# Mutating a nanobody against Cmr5

The target is the CRISPR type III-B/RAMP module-associated protein Cmr5, from Pseudomonadota.

Target sequence: MQTLQQLRAKHALQKVQELVPLREGDKHKARASELPFMIHANGLGQAAAFFRSKDKDGYPEVYAVLDSWLRSEGRPFSGKPDLLTAITTCDMHTYRLAQAEAMHYMDWVKKFAKAYL

Starting nanobody, numbered sequentially along the chain: QVQLVESGGGLVQAGGSLRLSCAASGRTDDIDTMAWFRQAPGKEREFVAAVGRRGNTNYADSVKGRFTISRDNAKNTVFLQMNSLKPEDTAVYYCAARSYDSRRLSEDYFQYWGQGTQVTVSS

Predicted complex (target, then binder):
Amino acid sequence: MQTLQQLRAKHALQKVQELVPLREGDKHKARASELPFMIHANGLGQAAAFFRSKDKDGYPEVYAVLDSWLRSEGRPFSGKPDLLTAITTCDMHTYRLAQAEAMHYMDWVKKFAKAYL
Amino acid sequence: QVQLVESGGGLVQAGGSLRLSCAASGRTDDIDTMAWFRQAPGKEREFVAAVGRRGNTNYADSVKGRFTISRDNAKNTVFLQMNSLKPEDTAVYYCAARSYDSRRLSEDYFQYWGQGTQVTVSS
Repeated sequence: MQTLQQLRAKHALQKVQELVPLREGDKHKARASELPFMIHANGLGQAAAFFRSKDKDGYPEVYAVLDSWLRSEGRPFSGKPDLLTAITTCDMHTYRLAQAEAMHYMDWVKKFAKAYL
Repeated sequence: QVQLVESGGGLVQAGGSLRLSCAASGRTDDIDTMAWFRQAPGKEREFVAAVGRRGNTNYADSVKGRFTISRDNAKNTVFLQMNSLKPEDTAVYYCAARSYDSRRLSEDYFQYWGQGTQVTVSS
């Protein structure tokens, strides 16, 4: 059995390593730093929608990284078809949990992006 | 993490048909888009067709109406049905995959690649 912090780190490391072959490390690092900032400043919903609206420069890949975590087993959006559908259909309690969880998880993604990309 | 294995290539006469398969293994629940690319002798690798998790498809203009991409999510397999084959279709065909949705279809946007299968179309 692992702690939640270990599970976050394990998933984040795996997802960051999957970005290496794309050879866009500078863009992925930038987006991984921007996403948690944008969640803090504008909320999970607006940050996710902005990232999903872009189709290059690392936005789709980093959106997918967060999406994959929040919808994994035991996470706030488990069982939902995608991140934006989950955000727009969940109640306020679940939304607030998902936003807090996104901040914790993206801290690992940001650190591993700096370390490995 | 994701391994892709192509099969179904071979030699066929012009006007004939072939069906390519690509089986994915490993962490296949993360795959969003599967695609086929091809590389003819002396040319750069080019996009052929893609299919997303939701069944949305895209085709290169040169193969529209002749090729059909399809996907069996239960078996993590993508297929390329190639009809009305021409000598210009001769190439090594590569299966590719990625874990995210994007409208970009150049090879730079795909994370995982198979080793390729040869398709040769004779006159």

Nothing was tested in the laboratory, so every structure and every effect on binding is a model's prediction.

## Trial 1: R103→K

R103, in the binder's CDR3 loop, only grazed target D55. The lysine variant was a better predicted binder and became the parent, the design on which further mutations were made. K103 lay against D55 and hydrogen-bonded to it through its own backbone, so the smaller side chain may have let the loop settle closer. Elsewhere, binder D30 gained a hydrogen bond to target S68, while binder R27 lost its salt bridge with target E18.

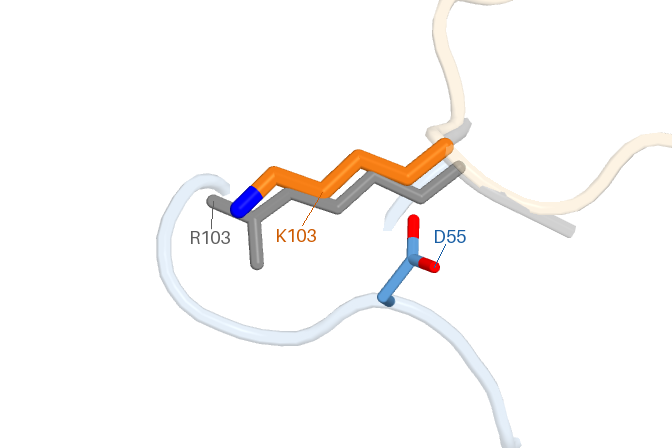
R103→K beside target D55, with the old side chain gray, the new one orange and target residues blue. In every panel, a dashed line is a polar contact in that particular model; the text goes by what most predictions agree on, which may be fewer bonds.

## Trial 2: S99→D and Y112→M

In CDR3, S99 brushed target K15, E18 and A64, and Y112 brushed E18. Together the mutations were predicted to be very harmful. The nanobody could no longer be placed reliably. Aspartate may have been repelled by E18, but neither mutation was tested alone.

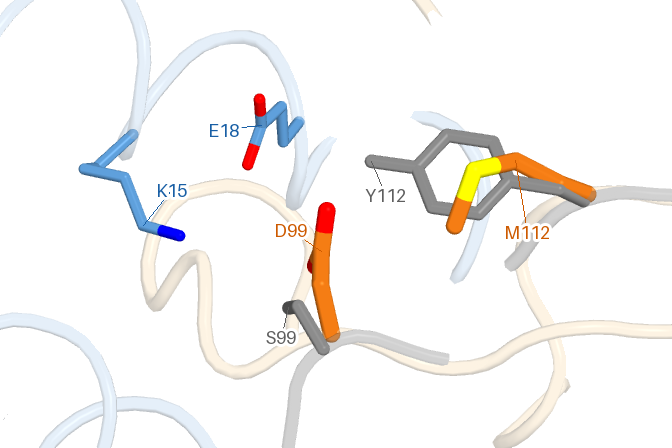
S99→D and Y112→M, overlaid on the parent's pose, with target K15 and E18.

## Trial 3: Y100→D

The CDR3 residue Y100 rested on target L22, P60 and E61. Aspartate was far inferior by the score. It gave no dependable pose, probably because it removed a broad packing surface and brought negative charge near E61.

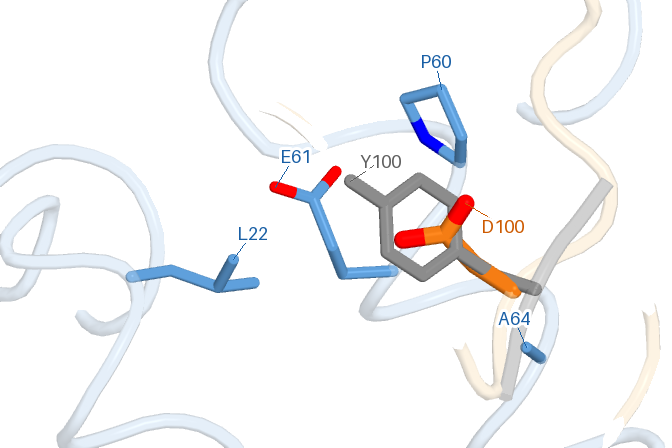
Y100→D, overlaid on the parent's pose, with target L22, P60, E61 and A64.

## Trial 4: Y100→R

Arginine next replaced the ring lying on target L22, P60 and E61. This made a much poorer predicted binder, with an uncertain pose. A charge complementary to E61 apparently could not make up for lost nonpolar packing.

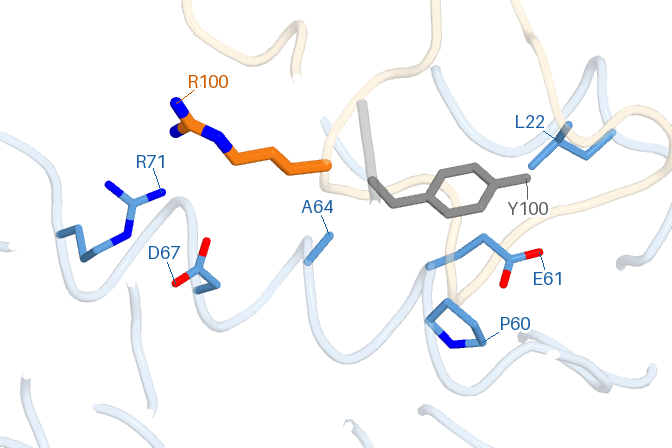
Y100→R, overlaid on the parent's pose, with target L22, P60, E61 and A64.

## Trial 5: R27→N

R27, in CDR1, lay along target Q14 and hydrogen-bonded to it. Asparagine was predicted to be harmful. The binding position became unclear; the shorter side chain may have lacked the reach to hold that helix.

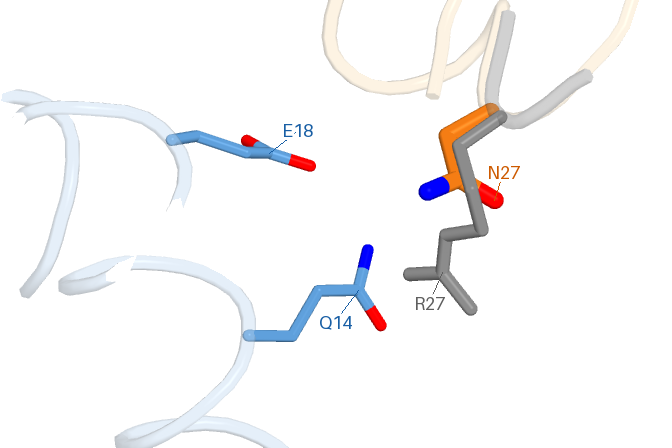
R27→N with target Q14 and E18.

## Trial 6: F110→I

F110, in CDR3, made only glancing contact with target L22. Isoleucine was far inferior by the score, and no reliable complex emerged. So light a contact does not explain the loss, though the ring may support the loop's own shape.

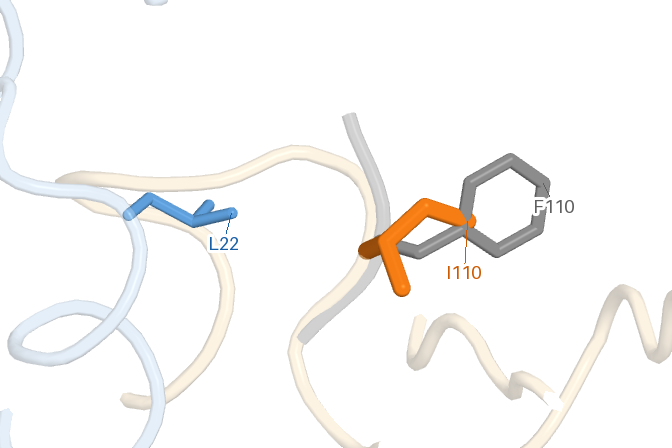
F110→I, overlaid on the parent's pose, with target L22.

## Trial 7: R53→W and S102→R

R53, in CDR2, sat near the like-charged target R71, while S102, in CDR3, hydrogen-bonded to target D55. The pair gave a much poorer predicted binder. Its pose was unresolved. Losing serine's compact hydrogen bond may have outweighed any relief of repulsion, but either bulky newcomer could be responsible.

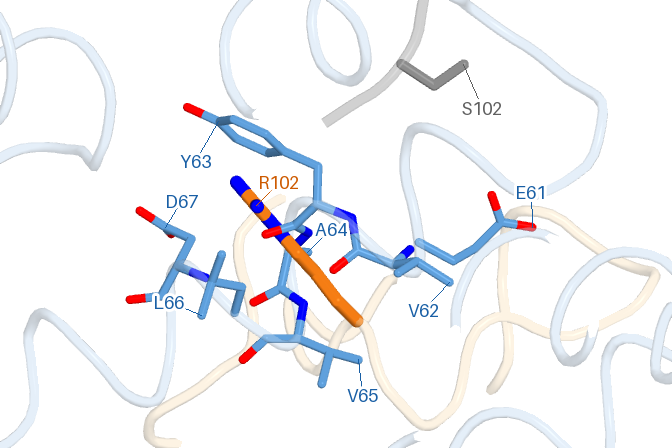
S102→R, overlaid on the parent's pose, with target residues E61 through D67.

## Trial 8: R27→K

Lysine replaced the arginine that packed against and hydrogen-bonded to target Q14. The change was predicted to be very harmful and left no trustworthy pose. Since the charge was preserved, arginine's flat, hydrogen-bonding guanidinium group seems to matter more.

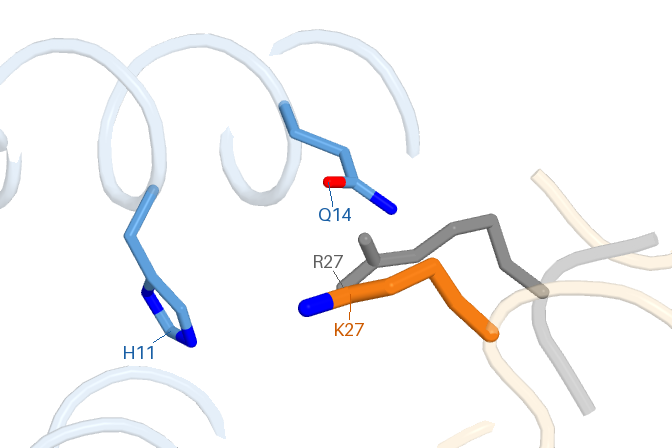
R27→K with target H11 and Q14.

## Trial 9: Y100→H

Histidine put a different ring where tyrosine met target L22, P60 and E61. By the score it was far inferior. The model could not settle on a pose, suggesting that a small, polar ring is insufficient here.

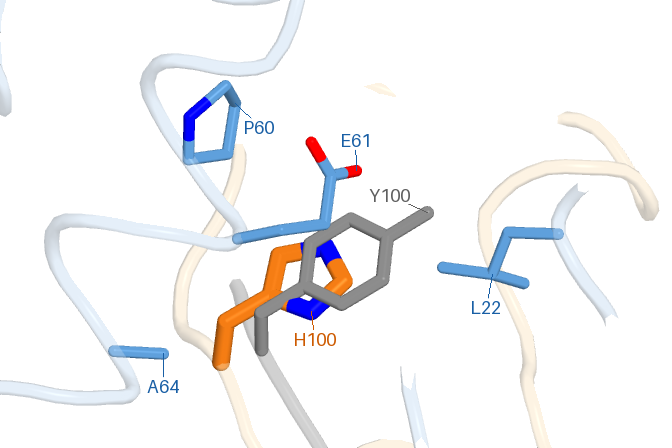
Y100→H with target L22, P60, E61 and A64.

## Trial 10: S99→Y

The serine that skimmed target K15, E18 and A64 became tyrosine. On this parent, the result was a much poorer predicted binder. No convincing pose was found, and serine's faint contacts do not explain why.

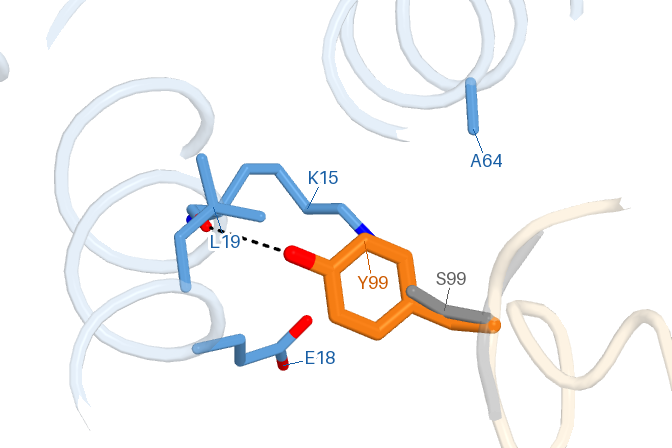
S99→Y with target K15, E18, L19 and A64.

## Trial 11: Y100→K

Lysine took the place of tyrosine against target L22, P60 and E61. The prediction was of great harm, with no well-defined complex. Like arginine, a flexible charged chain was probably a poor substitute for a flat ring.

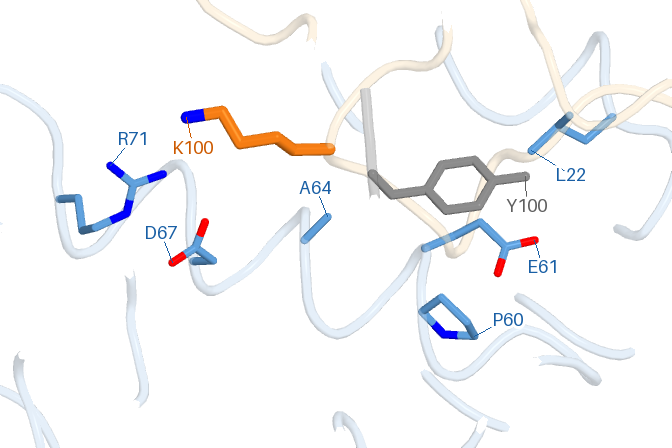
Y100→K, overlaid on the parent's pose, with target L22, P60, E61 and A64.

## Trial 12: K103→Y

Binder K103 lay against target D55 and made a backbone hydrogen bond to it. Tyrosine proved far inferior by the score, leaving the pose in doubt. A rigid, neutral ring may suit this acidic spot less than a slender cation.

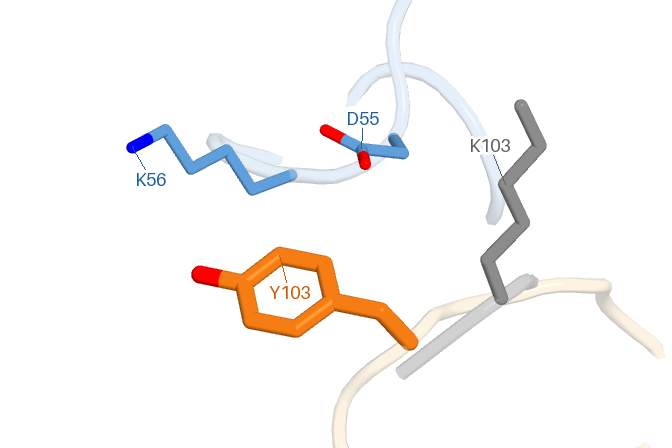
K103→Y with target D55 and K56.

## Trial 13: R104→E

R104, in CDR3, stood near another positive charge, target K56. Reversing its charge produced a much poorer predicted binder with no reliable placement. Glutamate might have paired with K56, but the neighboring target D55 and D57 could have repelled it.

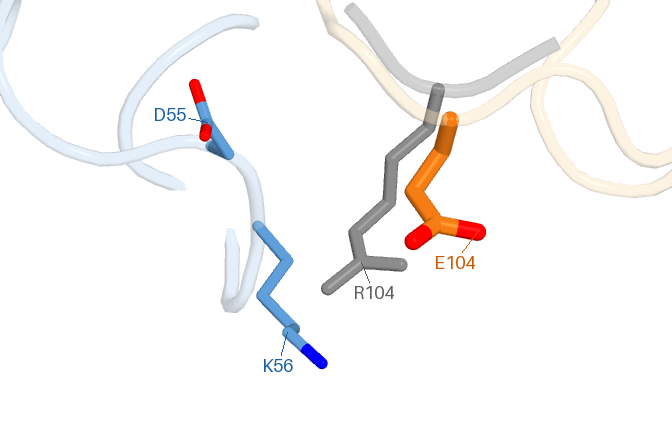
R104→E with target D55 and K56.

## Trial 14: Y100→F

This mutation removed only the hydroxyl from the ring on target L22, P60 and E61. The variant was far superior by the score and became the parent. F100 kept the same partners, so the contacts alone do not explain the gain. Plausibly, the hydroxyl had been costly to bury, which fits the losses with polar and charged replacements. Binder Q1 also gained a backbone hydrogen bond to target E18, and binder R27 stopped packing on target Q14.

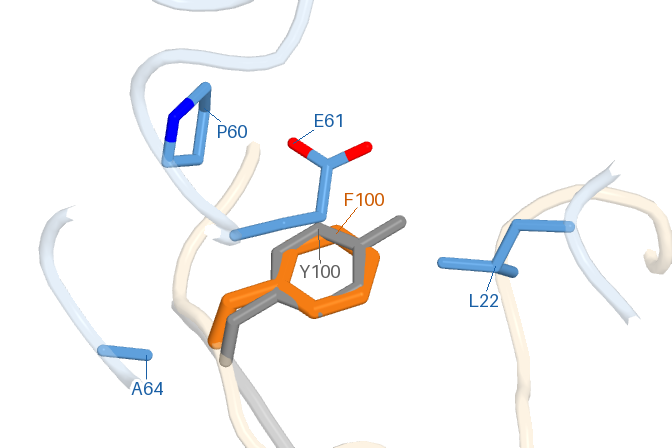
Y100→F with target L22, P60, E61 and A64.

## Trial 15: R27→Q

Binder R27 now hydrogen-bonded to target H11 and Q14. Glutamine gave a poorer predicted binder. It bonded to and packed on Q14 but missed H11, and binder D30 lost its hydrogen bond to target S68. As with asparagine and lysine, arginine's combination of reach and hydrogen-bond donors seemed hard to replace.

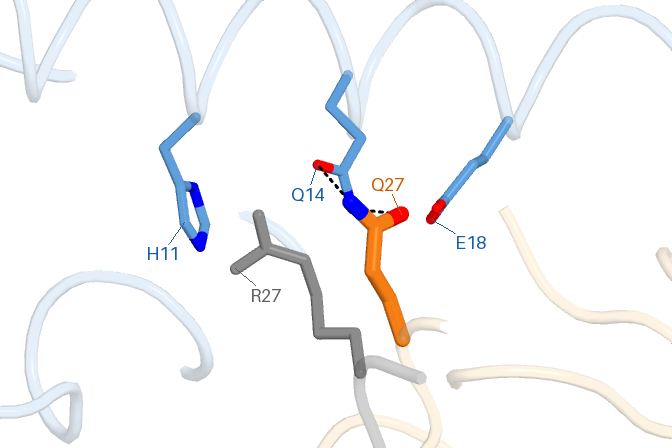
R27→Q with target H11, Q14 and E18.

## Trial 16: D30→E and F100→R

D30, in CDR1, formed a salt bridge with target K15 and a hydrogen bond with S68, close to the like-charged E18. Binder F100 covered target L22, P60 and E61. Changing both was predicted to be very harmful, and the pose became uncertain. Arginine at position 100 had already fared badly alone, so little can be concluded about E30.

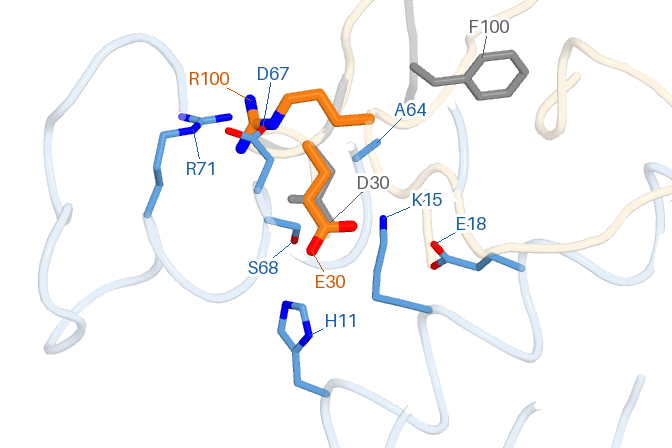
D30→E and F100→R, overlaid on the parent's pose, with target residues including K15, E18, A64 and S68.

## Trial 17: S99→Y and D108→N

Within CDR3, S99 lightly touched target K15 and A64, and D108 lightly touched L22. The double mutation was predicted to be helpful and became the parent. Y99 hydrogen-bonded to the backbone of target K15 and packed against K15, E18, L19, A64 and V65, apparently filling space between two helices. N108 still only grazed L22. Binder R27 regained its packing on target Q14, while binder D30 lost its bond to target S68.

The new contacts make Y99 a tempting explanation, yet the same mutation was predicted to be very harmful in trial 10. It may need F100 beside it, the neutral N108, or both; these trials cannot separate the possibilities.

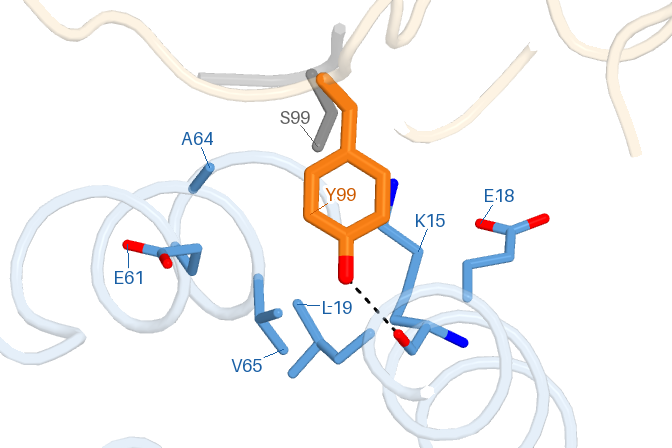
S99→Y with target K15, E18, L19, E61, A64 and V65.

## Trial 18: K103→N and Y112→K

Binder K103 held target D55 through packing and a backbone hydrogen bond, and binder Y112 now packed on and hydrogen-bonded to target E18. The variant was far inferior by the score. Neither new residue kept a stable contact with the target. Binder Y99 also lost its packing and hydrogen bond with target K15, and binder R27 its packing on target Q14. The interface seems to have loosened broadly, though the blame cannot be assigned to either mutation.

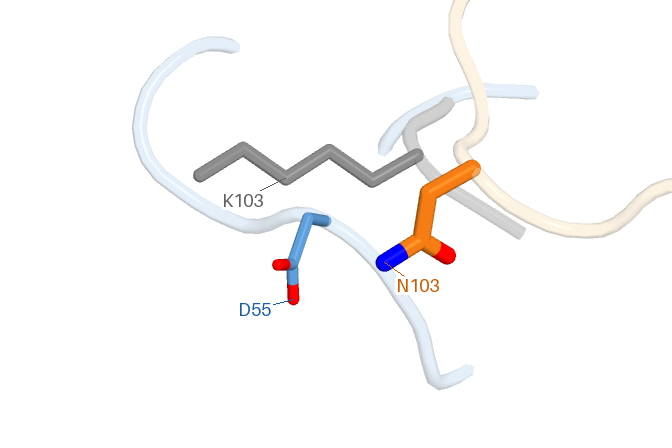
K103→N with target D55.

## The final design

The best design came from trial 17 and carried S99→Y, Y100→F, R103→K and D108→N. It was a much better predicted binder than the starting nanobody, with a confidently modelled interface.

Final sequence: QVQLVESGGGLVQAGGSLRLSCAASGRTDDIDTMAWFRQAPGKEREFVAAVGRRGNTNYADSVKGRFTISRDNAKNTVFLQMNSLKPEDTAVYYCAARYFDSKRLSENYFQYWGQGTQVTVSS

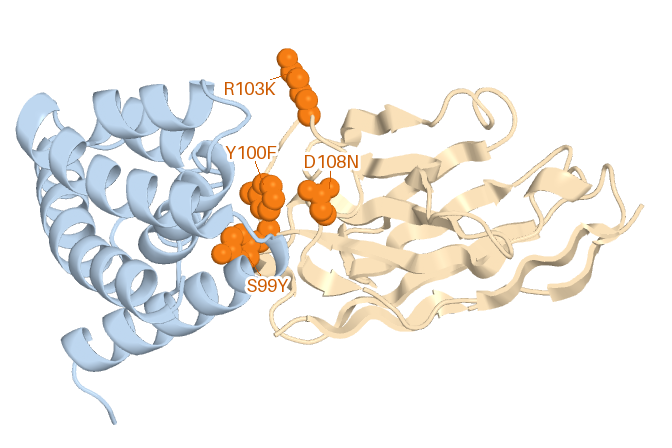
The final complex, with the target pale blue, the binder pale orange and side chains that differ from the start as orange spheres.

## What this target wants from a binder

The predictions favor an aromatic center in CDR3. Binder position 100 does best with a nonpolar ring, phenylalanine, on target L22, P60 and E61. Tyrosine at 99 can fill the space around target K15, L19, A64 and V65, but was favored only alongside F100 and N108.

Polar contacts surround that center. The predictions favor lysine at binder 103 against target D55, and arginine at binder 27 reaching target H11 and Q14. The final model also pairs binder D30 with target K15 and binder D101 with target R52, sets binder S102 and R104 on target D55, and places binder Q111 and Y112 on target E18. Of these, only R104 was mutated alone, so the others' individual importance is uncertain.

The predictions argue against charged or small polar side chains at binder 100, lysine or amides at 27, tyrosine at 103 and a negative charge at 104. They also caution against treating a lightly touching residue such as binder F110 as free to change.